Nanobody variants against a bacterial AMP-binding enzyme domain

The target was a bacterial AMP-binding enzyme C-terminal domain-containing protein.

Target sequence: MIKAGGIWVSPVEVEATLMLHPAVLECGVVGAPDDDGLIKPKAYVVFKEGVTVNEELMTDVKLFVKKTIAPYKFPRWIEQIDELPKTATGKIQRYKLRQIAEAKK

Starting nanobody sequence: EVQLVESGGGLVQPGGSLRLSCAASGFTFSDYAMSWVRQAPGKGLEWIGRIFYMGFTVYNPSLKSLVTISRDNSKNTLYLQMNSLRAEDTATYYCATEDLTIGGPTYGYWGQGTTVTVSS

Predicted structure:
């Protein structure tokens, strides 16, 4: 669970919503601080092969999620990533995603 | 006063091409995913494809090689380009808004349709 603005947000629910977009192969959602230090959801998205990743696609994904999920659950950031960090058994390593999010400002 | 008005239908020879337009008014066009749907005489509705807000498209796999959907948000207009037309493409063609929900897409507003006849 991610606490965003005093409200709990499920990373799994946000991830499931993103996965409904046909261009999305997989994604991981973590909490990241904004400029005021408040934790907000941040999504890292891997797109399917053959998909051209550009600002129009990123806007389509953002608008799709905005129209599909409750407003307070909407990720503050959606970024493309080439691959998600995973264990040998294929589980997403969200702590590594949080490290990536904290290293970038 | 939502309106969707299709145009560009008519008689076309087999192997020909045709571009349909759908002019939208009375709502914020760029906030809606849009679909083209067709209905051949005596048949049910057949979904052709969907275009998302900024141009990402998904097509019916059986039609993907024959059709291209595009939109111009500055003109509030949706387009369907059809190529290599055959007699079985004879149908009334509709544009529609799509309401994308977790339970699956549903259609909102519909146009009146424009008729395409493919005949030699």
């Amino acid at each position: 669970m991610i606490k965003a603005g005093g409200i709990w947000v499920s990373p799994v629910e946000v991830e499931a919503t993103l996965m409904l977009h046909p261009a999305v192969l997989e994604c991981g959602v973590v909490g990241a601080p904004d400029d005021d230090g408040l934790i907000k959801p941040k999504a890292y998205v891997v797109f399917k092969e053959g998909v051209t990743v550009n600002e129009e696609l990123m806007t389509d994904v953002k608008l799709f999620v905005k129209k599909t999920i409750a407003p307070y659950k909407f990720p503050r950031w959606i970024e493309q990533i080439d691959e998600l960090p995973k264990t040998a058994t294929g589980k997403i390593q969200r702590y590594k995603l949080r490290q990536i999010a904290e290293a970038k400002k | 006063e939502v309106q969707l008005v299709e145009s560009g239908g008519g008689l076309v020879q087999p192997g020909g091409s045709l571009r349909l337009s759908c002019a939208a008014s009375g709502f914020t066009f760029s906030d809606y995913a849009m679909s083209w749907v067709r209905q051949a005489p005596g048949k049910g509705l057949e979904w052709i494809g969907r275009i998302f807000y900024m141009g990402f498209t998904v097509y019916n796999p059986s039609l993907k090689s024959l059709v291209t959907i595009s939109r111009d948000n500055s003109k509030n207009t949706l387009y369907l380009q059809m190529n290599s037309l055959r007699a079985e493409d004879t149908a009334t063609y509709y544009c529609a808004t799509e309401d994308l929900t977790i339970g699956g897409p549903t259609y909102g507003y519909w146009g009146q349709g424009t008729t395409v006849t493919v005949s030699s």

Every structure described here was predicted, and every judgement of binding was drawn from those predictions without any measurement.

The first step combined M54G in CDR2 with I102Y in CDR3 (residues are numbered sequentially along each chain). M54 lay against the target's E56, T59 and D60, with a backbone hydrogen bond to D60, while I102 touched the target's T68. The variant ranked lower than the starting design, which was retained. It could not be placed reliably on the target, and the effects of the two swaps could not be separated.

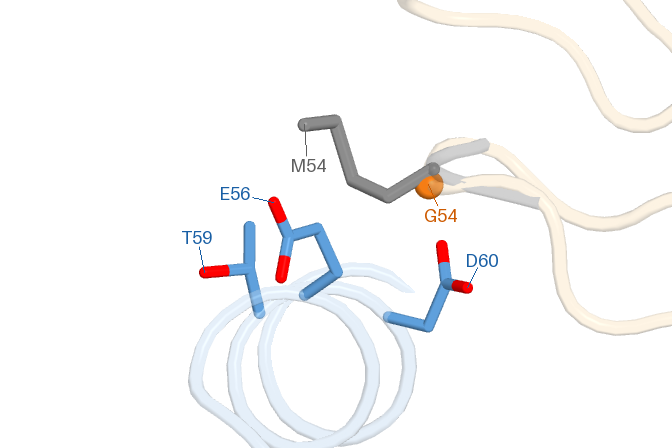
M54G is overlaid on the earlier design's pose beside target residues E56, T59 and D60, with the old side chain gray, the new residue orange and the target's residues blue. Throughout, dashed lines are the polar contacts of just the one model drawn; the text follows the consensus of the predictions, so the two can differ.

The swap V58D put an acid in place of a CDR2 valine that rested on P22, in a loop of the target. Predicted affinity rose sharply, and the variant became the best design so far. D58 rested on the same proline and found no charged partner, so the contacts did not explain the gain.

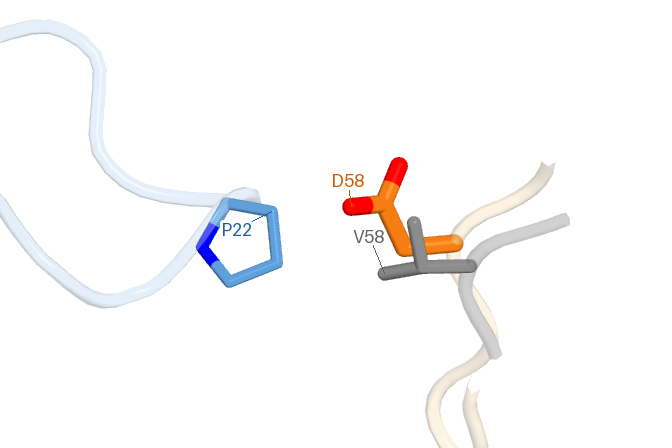
V58D is shown with target residue P22.

Next, D58N exchanged that aspartate on the target's P22 for its neutral amide. The result was far inferior by the score, and D58 stayed. N58 also touched P22. The similar shapes of the two residues suggested that charge mattered in this particular design, although no contact showed how.

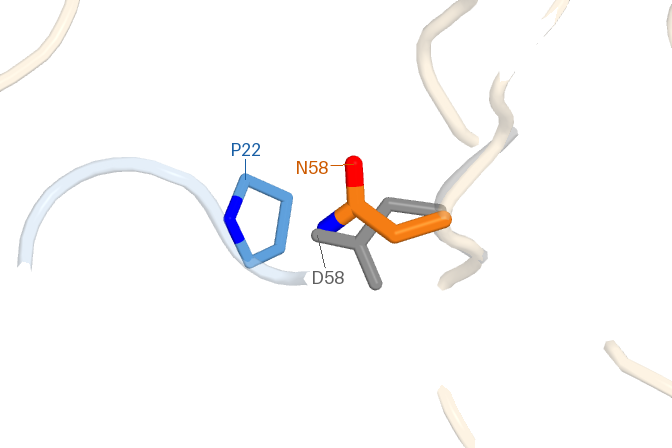
D58N is shown beside target residue P22.

In CDR2, F52 spanned the target's loop residues H21 and P22 and its helical F64, and F52L made it smaller and aliphatic. This swap was predicted to impair binding and was dropped. L52 held H21 and P22 but lost F64, while the binder's M54 picked up the target's L63. Leucine was probably too short to bridge loop and helix.

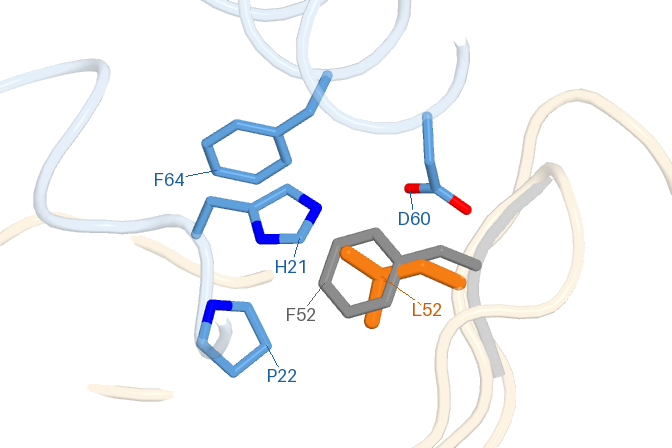
F52L is shown among target residues H21, P22, D60 and F64.

G55D added an acidic side chain to a CDR2 glycine whose backbone was hydrogen-bonded to the target's D60. Predicted affinity fell steeply, so glycine was kept. The bond survived, D55 touched the target's E56, and the binder's F56 gained contact with D60. However, the new carboxylate sat close to both E56 and D60, making charge repulsion the likely cause.

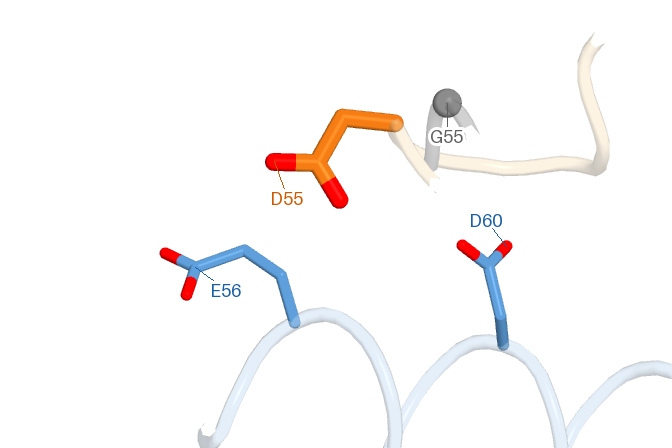
G55D is shown with target residues E56 and D60.

M54G was then made alone, removing a side chain that lay on the target's T59 and D60 in the best design so far. The variant ranked far lower and was set aside. No dependable binding arrangement emerged. Loss of the methionine's packing, perhaps with extra flexibility from glycine, may have loosened the part of CDR2 that bonded to D60.

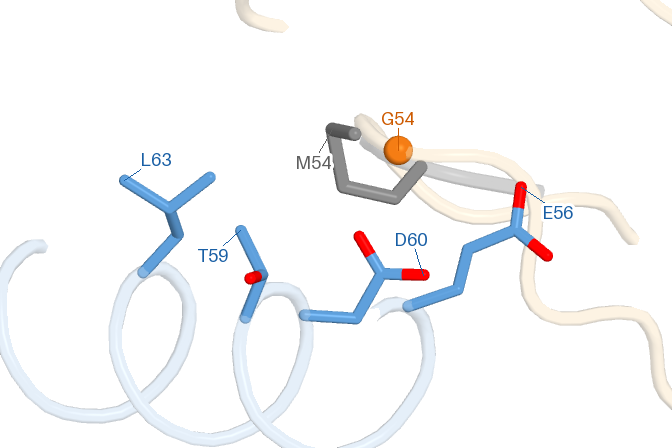
M54G is shown with target residues E56, T59, D60 and L63.

F52Y added a hydroxyl to the binder ring that touched the target's H21, P22 and F64. It was predicted to destabilize the complex and was not adopted. Y52 met H21, P22 and D60 but no longer F64, although the binder's F56 and I102 gained the target's D60 and T68, respectively. Accommodating the hydroxyl may have drawn the ring away from F64, the same partner that leucine had lost.

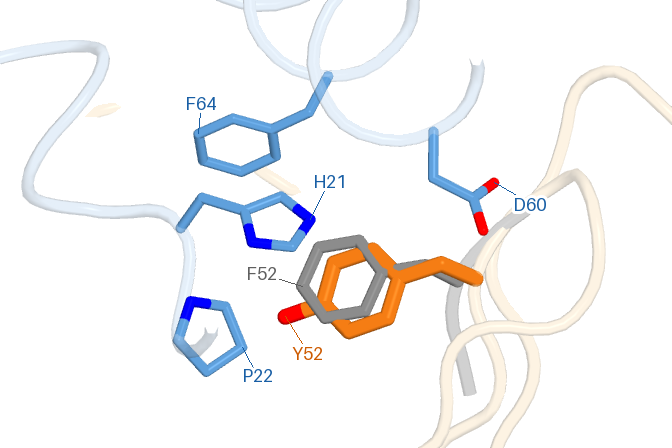
F52Y is shown among target residues H21, P22, D60 and F64.

In CDR3, T101 only grazed the target's L20, and T101F replaced it with a large aromatic residue. This variant was inferior by the score, and threonine remained. F101 made no consistent contact with the target, so the ring apparently added bulk without adding useful packing.

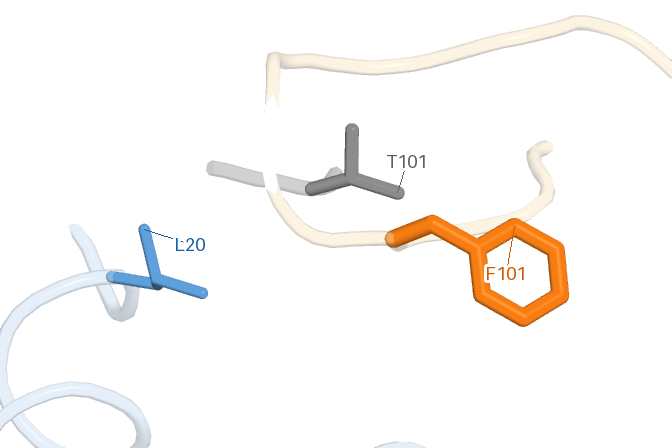
T101F is shown with target residue L20.

The following step, A33I, enlarged a CDR1 alanine that had no regular contact with the target. It was predicted to improve binding, and I33 joined D58 in the best design so far. The isoleucine reached the target's F64, probably covering more of that hydrophobic ring than a methyl group could.

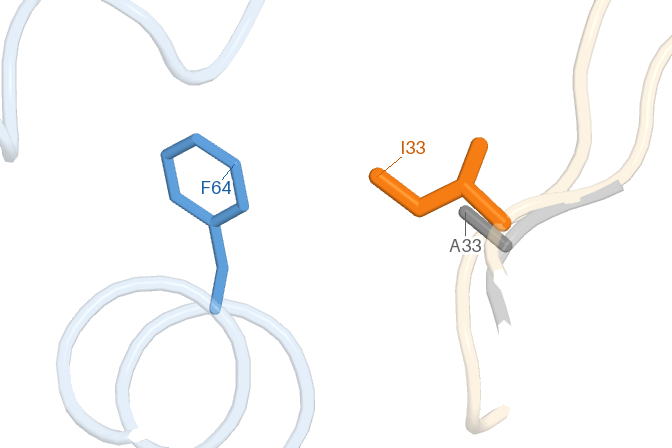
A33I is shown with target residue F64.

With I33 present, D58N again neutralized the aspartate lying on the target's P22. Predicted affinity was essentially unchanged, and the best design so far kept D58. N58 maintained the proline contact. The earlier advantage of aspartate thus seemed to depend on the surrounding sequence, for reasons the contacts did not reveal.

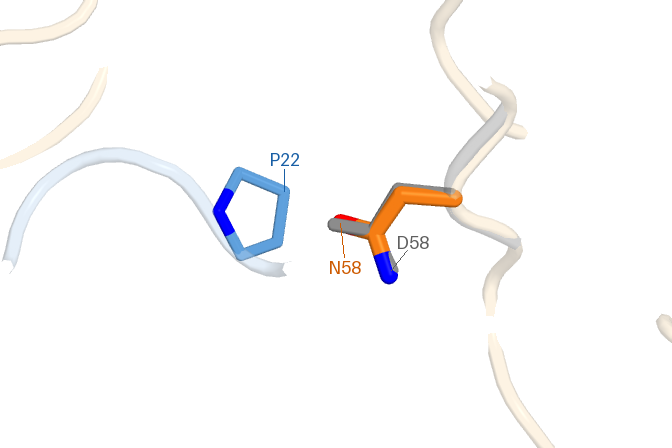
D58N is shown next to target residue P22.

M54G was also repeated in the I33 design, where the methionine touched the target's T59 and D60 and its backbone bonded to D60. The variant ranked lower, and M54 was retained. This time G54 was modelled with the hydrogen bond intact but the packing gone, which suggested that the side chain made a contribution of its own.

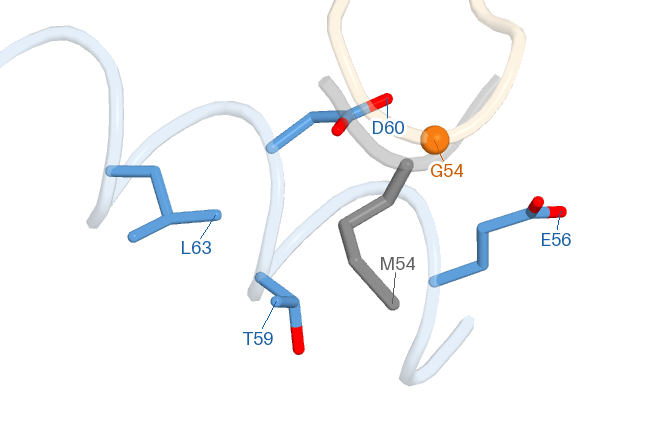
M54G is shown beside target residues E56, T59, D60 and L63.

F52Q substituted a flexible polar side chain for the ring, which by then contacted the target's H21, P22, D60 and F64. The swap was predicted to destabilize the complex greatly and was discarded. Q52 kept all those partners except F64, and the binder's F56 lost its backbone hydrogen bond to D60. As with leucine and tyrosine, losing F64 was a likely cost, perhaps compounded here by the missing bond.

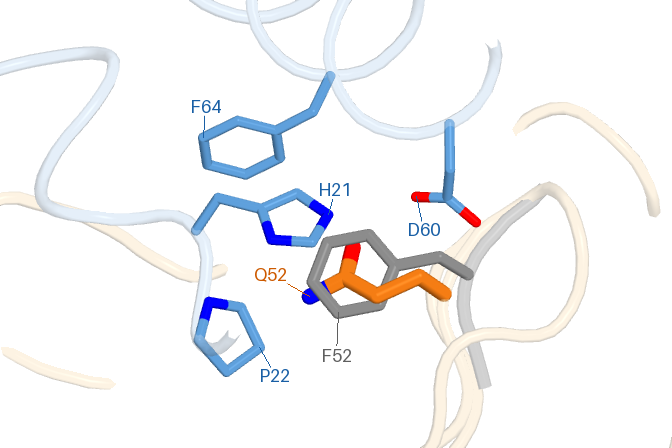
F52Q is shown among target residues H21, P22, D60 and F64.

A paired step combined F52N with T101I, replacing both the ring on the target's H21, P22, D60 and F64 and the threonine that brushed its L20. Predicted affinity fell a long way, and neither swap was carried forward. The prediction gave no trustworthy placement of the binder. A small polar residue at position 52 was a plausible cause, given the glutamine result, but a cost from T101I could not be excluded.

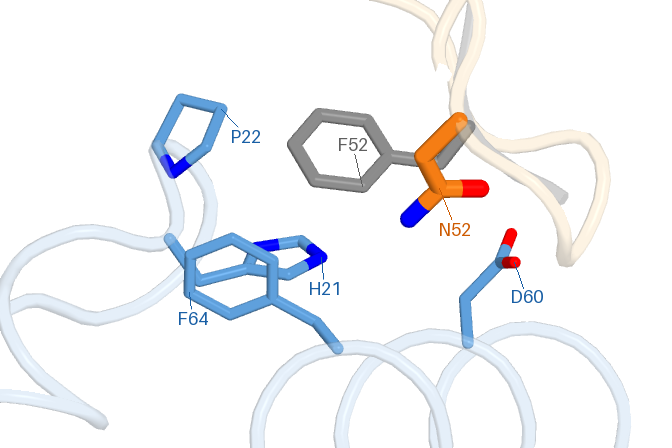
F52N is overlaid on the earlier design's pose with target residues H21, P22, D60 and F64.

I33F and Y53D were likewise made together. I33 touched the target's F64, while Y53 in CDR2 lay across its L63, F64 and K67 and made a backbone hydrogen bond to D60. The pair was far inferior by the score, leaving the best design so far unchanged. The modelled complex was too uncertain for contacts to be read. Aspartate may have sacrificed aromatic packing and brought negative charge near D60, or F33 may have crowded F64, but neither swap was tested alone.

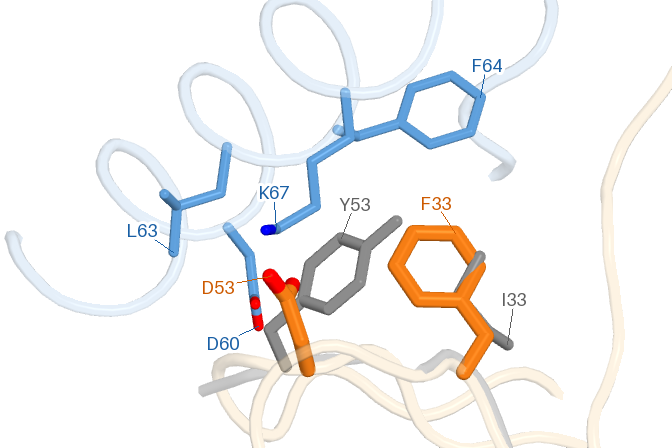
Y53D and I33F are overlaid on the earlier design's pose with target residues D60, L63, F64 and K67.

Another step turned two binder acids into amides, through D31Q and D58N. D31 in CDR1 formed a salt bridge with the target's K67, and D58 rested on its P22. The variant ranked higher and became the best design so far. Q31 lay against K67 without the salt bridge, and N58 stayed on P22. The binder's Y53, L100 and I102 gained packing against the target's D60, L20 and A16, respectively. Meanwhile, its G55 lost the backbone bond to D60, and its F56 left the target's P22 and A23. Since D58N alone had been neutral in this background, the gain probably came from D31Q or from the combination, perhaps through a shift that engaged CDR3 more closely.

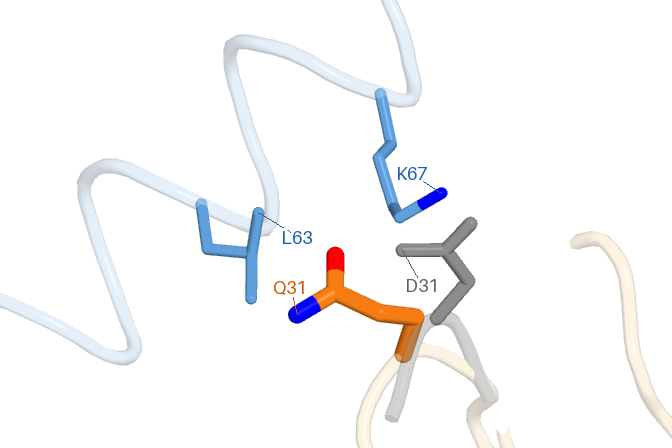
D31Q is shown with target residues L63 and K67.

Y53W enlarged the binder tyrosine that lay on the target's D60, L63 and F64. It was predicted to impair binding severely, and tyrosine was kept. W53 preserved those contacts and the backbone bond to D60, and also reached the target's K67. The binder's F52 and G55 regained D60, and its F56 regained A23. Against this, the binder's Q31, F52 and L100 lost the target's K67, F64 and L20, respectively. The larger indole seemed to gain its extra contact by displacing neighbours from more valuable ones.

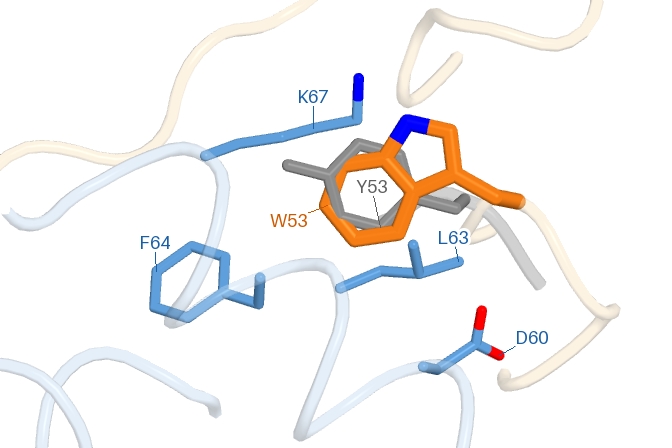
Y53W is shown among target residues D60, L63, F64 and K67.

The best design overall carried D31Q, A33I and V58N. It ranked far higher than the starting nanobody, and its interface was predicted with confidence.

Final nanobody sequence: EVQLVESGGGLVQPGGSLRLSCAASGFTFSQYIMSWVRQAPGKGLEWIGRIFYMGFTNYNPSLKSLVTISRDNSKNTLYLQMNSLRAEDTATYYCATEDLTIGGPTYGYWGQGTTVTVSS

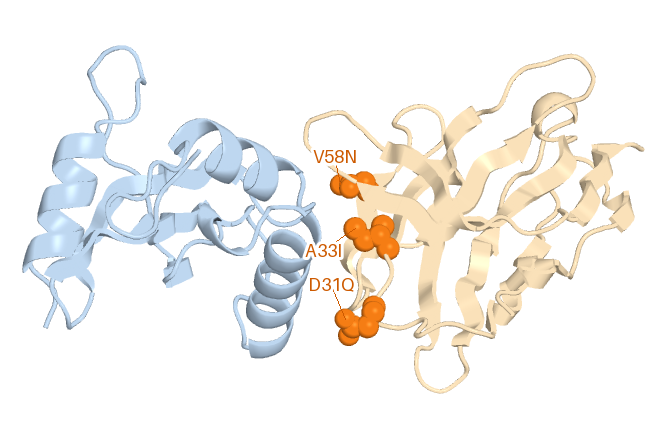
The whole final complex is shown with the target pale blue, the binder pale orange and the side chains that differ from the start as orange spheres.

Taken together, the predictions favored a binder whose CDR2 covered the target's helical surface from E56 to F64 and the adjacent loop at H21 and P22. Phenylalanine was preferred at binder position 52, where it bridged that loop and F64. Tyrosine at 53 and methionine at 54 combined side-chain packing with backbone hydrogen bonds to the target's D60, and glycine was preferred to aspartate at 55. In CDR1, a medium-sized hydrophobic residue at 33 added contact with the target's F64, and a neutral glutamine at 31, tested only alongside N58, served beside its K67. Position 58 favored aspartate over valine, with asparagine doing about as well once I33 was present. The binder's F56 and its CDR3 residues L100, T101 and I102 completed the interface, although their preferences were explored little or not at all.

The predictions disfavored an acid at binder position 55, close to the target's E56 and D60, as well as removal of the side chain at 54 and any tested replacement of F52. They also disfavored tryptophan at 53 and phenylalanine at 101. Added bulk was predicted to help where it reached the target's hydrophobic surface and left the existing packing around F64 intact.